User: The target is the cell wall assembly/cell proliferation coordinating protein, a KNR4-like protein from Eubacteriales.

Target sequence: MDYKKNKYFKDLDFGNHLSITIEDLKKVEDAVGISFPQQYKEFMLFSNGAVGEVGDSYLTIWELEDVEEFYEDCCKDNLDNIVLFASDGAKMGYGFDKNKNEYIVSVPLDSLEIDYVGFCANTFHEFIEYLYNFNWDEE

Starting nanobody, numbered sequentially: QVQLVESGGGLVQVGGSLRLSCVVSGSSFRLGKIGWYRQAPGKRREMVADILGRDRAEYAGSVKGRFTISRDNAKKTSYLQMNNVKPEDTGVYYCRLERPRSYWGQGTQVTVSS

The two are predicted to dock like this:
């Protein structure tokens, strides 16, 4: 995919191009105990993270090293089935559910509790579209 | 080692201006949230401003319209422009880099005199 031309990705400010490898991804998968979705791996091989607008939503996709560090620091003991990889830049985190290989879920970063985990999308690309189409002004 | 070094603090008269800088080393910078916090004597550390991405800035209500946060990714530096300062702006100002793990500077003192 050409992320720089895709309407859902094009407004992101991309991270370092070609700064991580398949082997880097494998090491983190082993460390956090997950098989990352292929669509996420393809994105991370193109760009190690990103930050910016997705429609009216804001998204920070963390650098790969931060995915591992955050899991070890905050989730391994408390919310071990969720591997966070992104946030809205504020209070909401986004992660993969180990029990559903491609599911993306949301979890409030100030609690990190299973009771507050919500479903976002079935795949990484659907997650970006979900954010793009999200209506933040709904009353 | 990740280091955040604040500078530009000092004595400033009420209504005056001051510009703080925070230089980050030993870490990537562009994708992180960079912020300024302050702590007055006897008070809790509080958020003043932060910026994520190119221009997504947020401000504490008490500083909106007077302070401006910015970043220069090439220099791995954040700036806090403090205009029309008030006595309640006195305190130690800390820089914070969040990726999402937080890294803090040592702080720089700002003292507003009347």

Reply: Every structure and outcome here is a computed prediction, not an experimental measurement.

User: The first step changes the nanobody's arginine 30 to tyrosine, glycine 53 to lysine and arginine 56 to threonine. What happens?

Reply: Arg30, in CDR1, makes a salt bridge with target Asp13 and hydrogen-bonds to Phe14's backbone. In CDR2, Gly53 grazes target Val51 and Tyr58, while Arg56 rests on Tyr58. Predicted binding is much weaker. No reliable pose emerges, and no single mutation can be blamed.

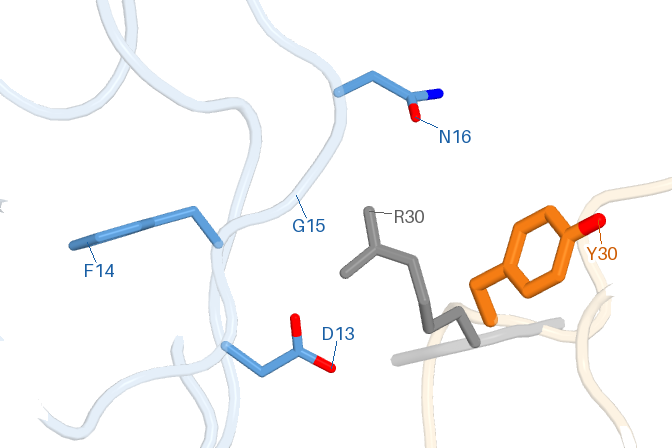
Arginine 30 to tyrosine, overlaid on the parent's pose near Asp13 and Phe14, with the old side chain gray, the new orange and target residues blue. Dashes in these pictures mark polar contacts in a single prediction; the text follows the consensus of the predictions, so the two can differ.

User: What about arginine 54 to alanine with proline 100 to leucine?

Reply: Arg54, in CDR2, brushes target Tyr58, and Pro100, in CDR3, sits against target Trp62, Asp66 and Phe70. Computed binding goes down sharply, leaving no trustworthy pose. Proline's ring may suit that aromatic patch, though either mutation could be responsible.

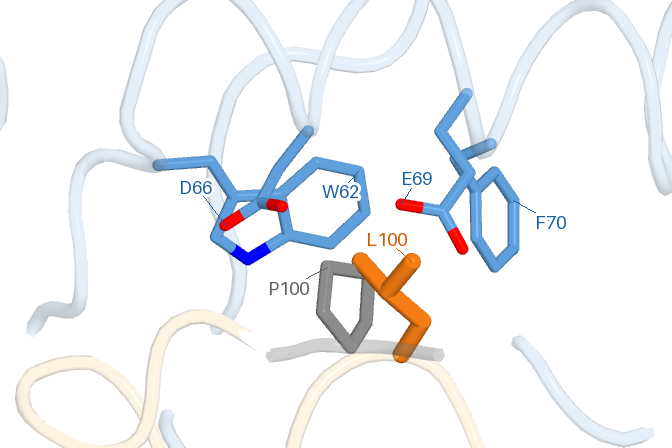
Proline 100 to leucine, beside target Trp62, Asp66 and Phe70.

User: And arginine 30 to serine alone?

Reply: This replaces the side chain reaching target Asp13 and Phe14. The modelled interaction gets weaker. Ser30 only skims target His17 and Val51, probably too short to cover the patch. A new salt bridge from binder Arg101 to target Asp73 does not compensate.

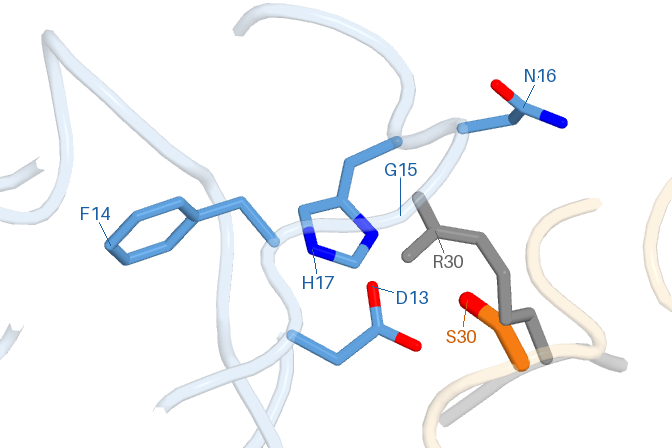
Arginine 30 to serine, near target Asp13, Phe14 and His17.

User: Next comes arginine 30 to leucine with leucine 52 to threonine.

Reply: Arg30 holds target Asp13 and Phe14. Leu52, in CDR2, lies against target Val51, Tyr58 and Gly89, and its backbone hydrogen-bonds to Tyr58. The predicted effect is strongly negative, with no dependable pose. Losing polar bonds and hydrophobic bulk together may be too much.

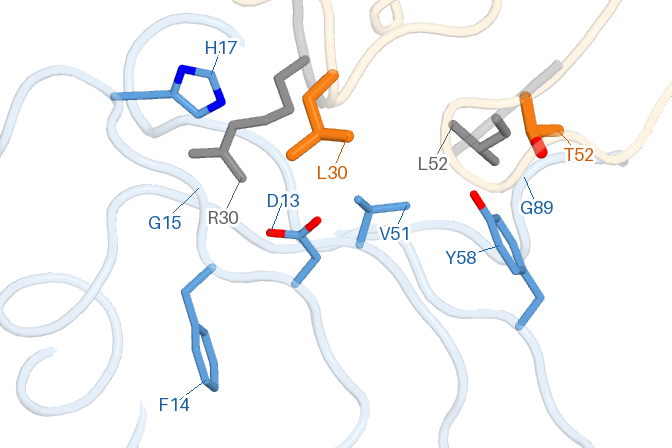
Arginine 30 to leucine and leucine 52 to threonine, with target Asp13, Val51 and Tyr58.

User: How about leucine 31 to phenylalanine and arginine 56 to serine?

Reply: Leu31, in CDR1, nestles among target Gly15, Gly49, Ala50, Val51 and Glu63, while Arg56 leans on Tyr58. The modelled interaction gets far weaker, and the nanobody cannot be placed reliably. The ring may crowd its site, or serine may offer Tyr58 too little.

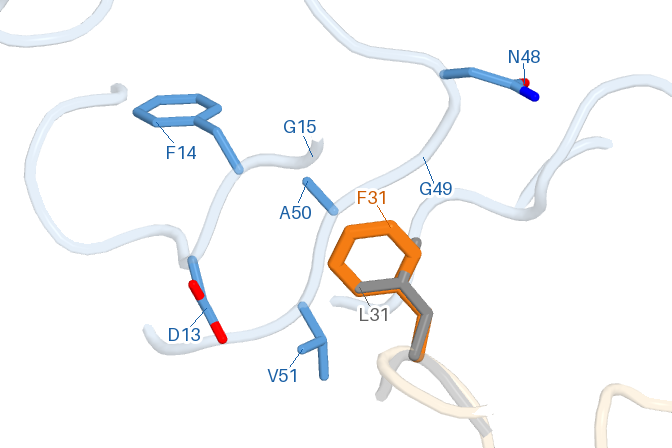
Leucine 31 to phenylalanine, near target Gly15, Gly49, Ala50 and Val51.

User: What of leucine 31 to tyrosine, proline 100 to valine and tyrosine 103 to phenylalanine?

Reply: Leu31 fills the site around target Ala50, Pro100 meets Trp62, Asp66 and Phe70, and Tyr103, in CDR3, hardly reaches Glu69. Predicted binding is much weaker. Without a credible pose, crowding at position 31 remains just one possible cause.

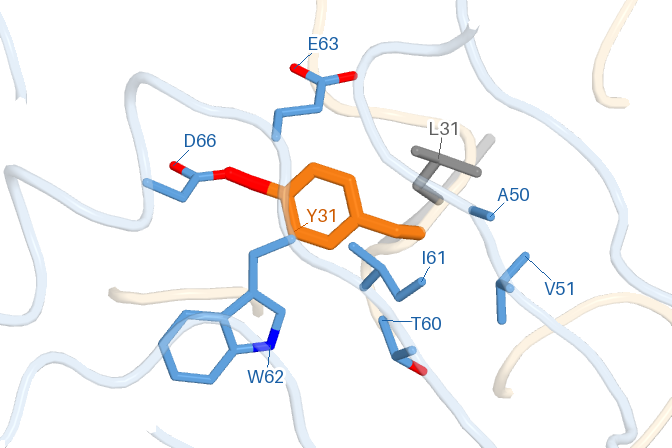
Leucine 31 to tyrosine, near target Ala50, Val51 and Glu63.

User: And leucine 31 to threonine by itself?

Reply: Leu31 spans target Gly15, Gly49, Ala50, Val51 and Glu63. Computed binding goes down. Thr31 keeps only Ala50, although binder Arg101 gains a salt bridge to target Asp73. A smaller, more polar side chain probably underfills the site.

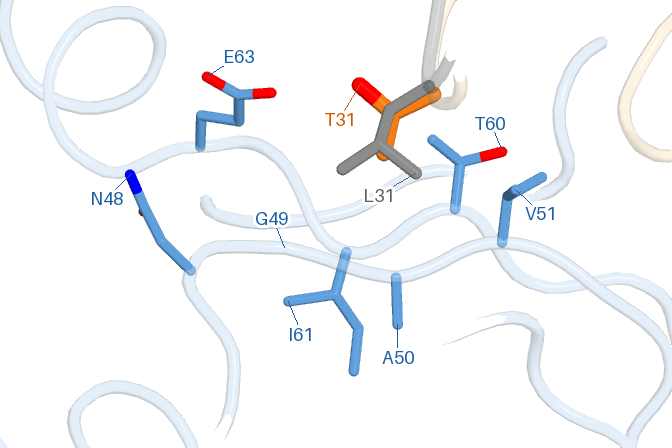
Leucine 31 to threonine, with target Gly49, Ala50, Val51 and Glu63.

User: What does glycine 53 to leucine do?

Reply: Gly53 lightly touches target Val51 and Tyr58. The predicted effect is strongly negative. No convincing pose remains, suggesting that a large side chain lacks room or that the loop needs glycine's flexibility.

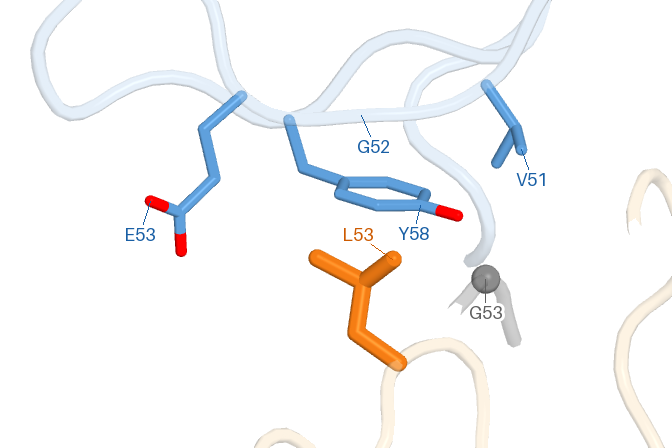
Glycine 53 to leucine, beside target Val51 and Tyr58.

User: And arginine 101 to tyrosine?

Reply: Arg101, in CDR3, just reaches target Glu69 and Asp73. Computed binding goes down steeply, with no reliable pose. Such faint contacts do not explain the drop, though positive charge may matter near this acidic helix.

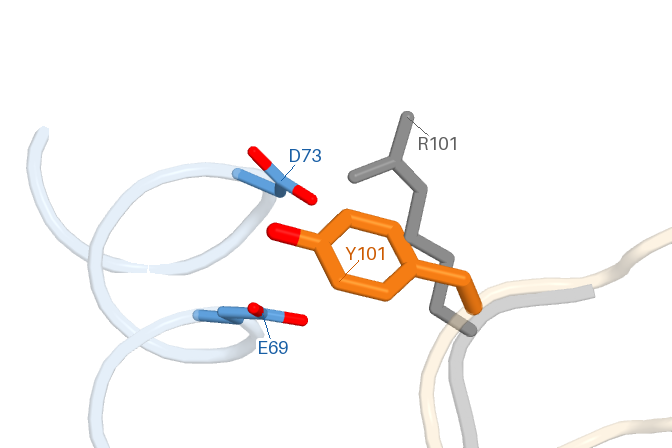
Arginine 101 to tyrosine, overlaid on the parent's pose near target Glu69 and Asp73.

User: What about aspartate 55 to asparagine?

Reply: Asp55, in CDR2, has no lasting target contact. Predicted binding is stronger, so this becomes the parent sequence. Asn55 has no lasting contact either, but binder Arg56 gains a hydrogen bond to target Asp88's backbone. Removing a negative charge may ease repulsion from the acidic target.

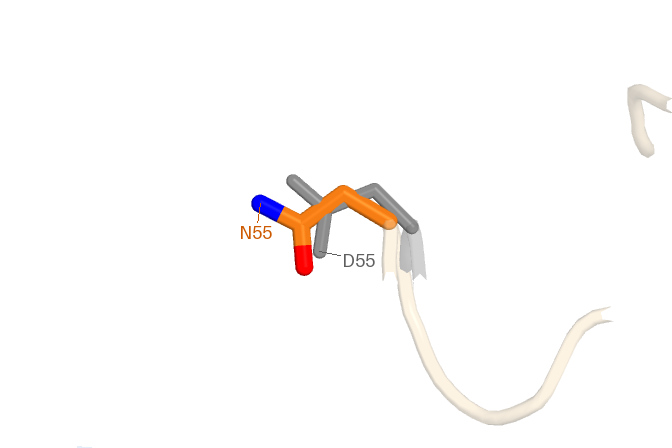
Aspartate 55 to asparagine, with no target residue close enough to draw.

User: Now take arginine 30 to tryptophan, leucine 31 to isoleucine and arginine 99 to lysine.

Reply: Arg30 bonds to target Asp13 and Phe14, Leu31 occupies the Ala50 site, and Arg99, in CDR3, forms salt bridges with Glu63 and Asp66. The modelled interaction gets stronger, and all three mutations join the parent sequence.

Trp30 spreads over target Asp13, Phe14, Gly15, Gly49, Ala50 and Val51. Ile31 trades Gly15 for Thr60, and Lys99 keeps the salt bridges. A broad ring plausibly suits this glycine-rich surface, but the credit cannot be divided.

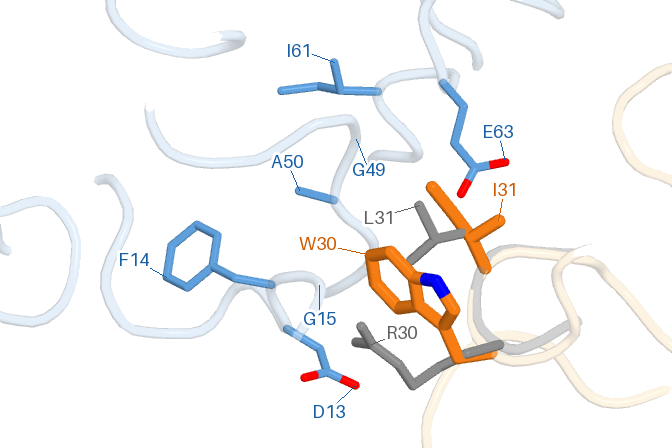
Leucine 31 to isoleucine and arginine 30 to tryptophan, with target Asp13, Phe14, Ala50 and Glu63.

User: What follows from tryptophan 30 to serine, isoleucine 31 to leucine and arginine 54 to lysine?

Reply: Trp30 and Ile31 cover the target surface around Ala50, and Arg54 now has a salt bridge to target Asp13. Predicted binding is far weaker. Ser30 only grazes Val51, Leu31 regains its original contacts, and Lys54 touches Asp13 without the bridge. Losing the ring and the bridge may both contribute.

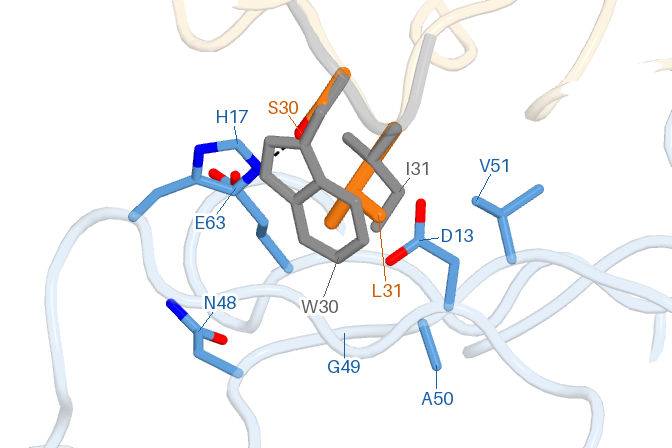
Isoleucine 31 to leucine and tryptophan 30 to serine, near target Asp13, Ala50 and Val51.

User: And arginine 54 to serine alone?

Reply: Arg54 pairs with target Asp13. The predicted effect is negative. Ser54 settles on target Tyr58 instead. Binder Trp30 loses Asp13, and Leu52 loses Val51 and its backbone bond to Tyr58. New bonds from binder Trp30, Gly53 and Arg56 to target Glu63, Tyr58 and Glu53, respectively, do not compensate. Arginine's salt bridge probably helps position these loops.

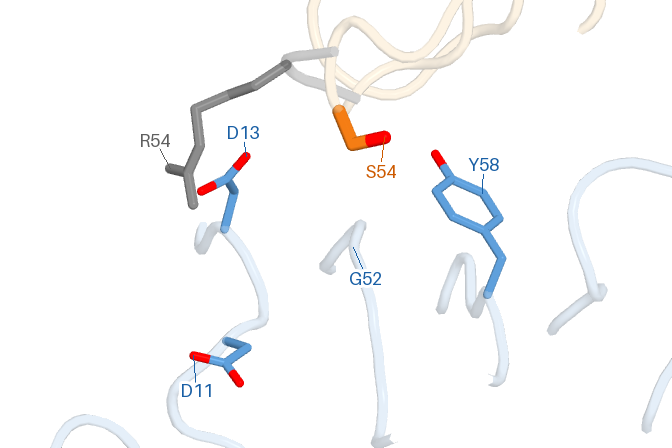
Arginine 54 to serine, near target Asp13 and Tyr58.

User: How does proline 100 to glutamate fare?

Reply: Pro100 rests against target Trp62, Asp66 and Phe70. The modelled interaction gets much weaker, with no dependable pose. The likely costs are losing the rigid, nonpolar ring and placing negative charge beside Asp66.

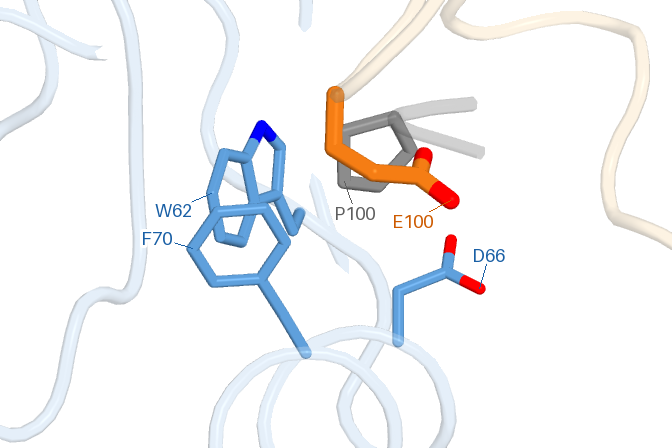
Proline 100 to glutamate, with target Trp62, Asp66 and Phe70.

User: What about isoleucine 31 to leucine, arginine 54 to valine and arginine 101 to tyrosine?

Reply: Ile31 contacts target Gly49, Ala50, Val51, Thr60 and Glu63, while Arg54 and Arg101 form salt bridges with Asp13 and Asp73, respectively. Computed binding goes down a long way. Leu31 loses Thr60, Val54 scarcely meets Asp13, and Tyr101 lies against Asp73 with a hydrogen bond. The lost charge pairs probably matter, since replacing either arginine alone is also unfavorable.

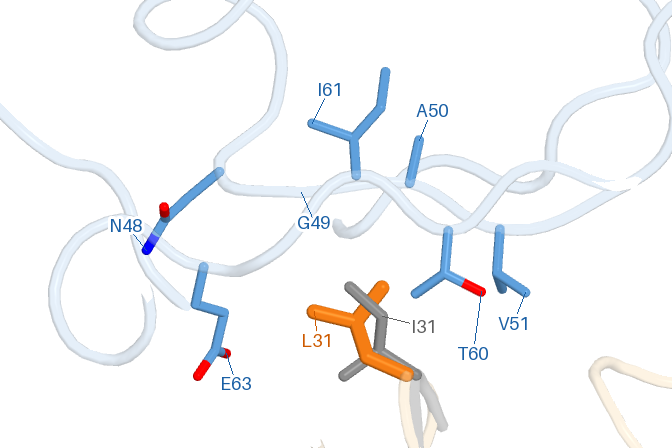
Isoleucine 31 to leucine, near target Ala50, Val51, Thr60 and Glu63.

User: And arginine 56 to methionine with alanine 57 to isoleucine?

Reply: Arg56 leans on target Tyr58, while Ala57, also in CDR2, makes no steady contact. The predicted effect is positive, and both mutations are kept. Met56 lies against target Tyr58 and Gly89, Ile57 still has no steady contact, and binder Asn55 now hydrogen-bonds to target Glu53 and Tyr58. Methionine's nonpolar chain may suit the aromatic ring, though isoleucine could help indirectly.

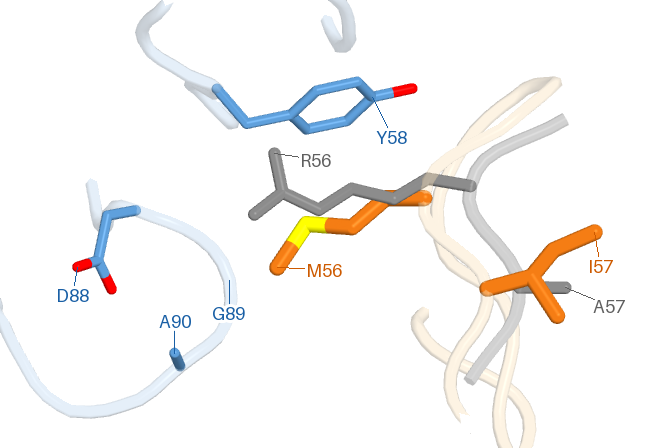
Arginine 56 to methionine and alanine 57 to isoleucine, near target Tyr58 and Gly89.

User: Which design is best overall?

Reply: That last one, with a confidently modelled interface and much stronger predicted binding than the start. It carries Trp30, Ile31, Asn55, Met56, Ile57 and Lys99.

Final sequence: QVQLVESGGGLVQVGGSLRLSCVVSGSSFWIGKIGWYRQAPGKRREMVADILGRNMIEYAGSVKGRFTISRDNAKKTSYLQMNNVKPEDTGVYYCRLEKPRSYWGQGTQVTVSS

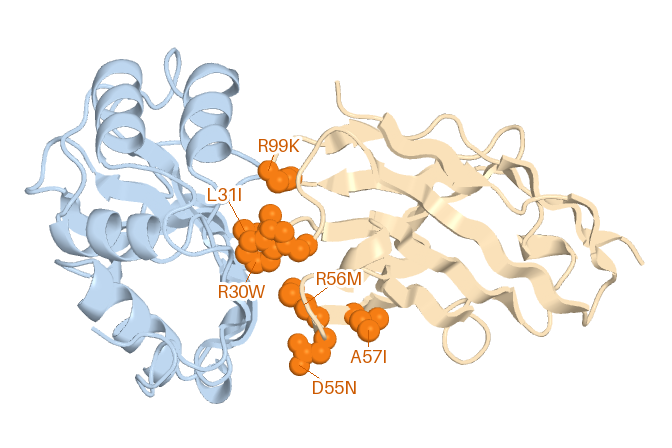
The final complex, with the target pale blue, the binder pale orange and side chains that differ from the start as orange spheres.

User: What does this target want from a binder?

Reply: The predictions favor nonpolar packing flanked by positive charges. In CDR1, that means broad Trp30 over target Asp13 to Gly15, and aliphatic Ile31 against Ala50. In CDR2, Leu52 and Met56 cover target Tyr58 and Gly89, Arg54 pairs with Asp13, and neutral Asn55 supplies hydrogen bonds. In CDR3, Pro100 meets target Trp62 and Phe70, with Lys99 bridging to Glu63 and Asp66, and Arg101 to Glu69 and Asp73. Binder Ser28 and Lys33 keep hydrogen bonds to target Glu63 and Gly89's backbone, though neither is varied.

The predictions disfavor small polar residues at binder positions 30 and 31, bulk at 53, negative charge at 55 or 100, and losing arginine at 54 or 101. Aromatic rings at 31 also look risky, but appear only alongside other mutations.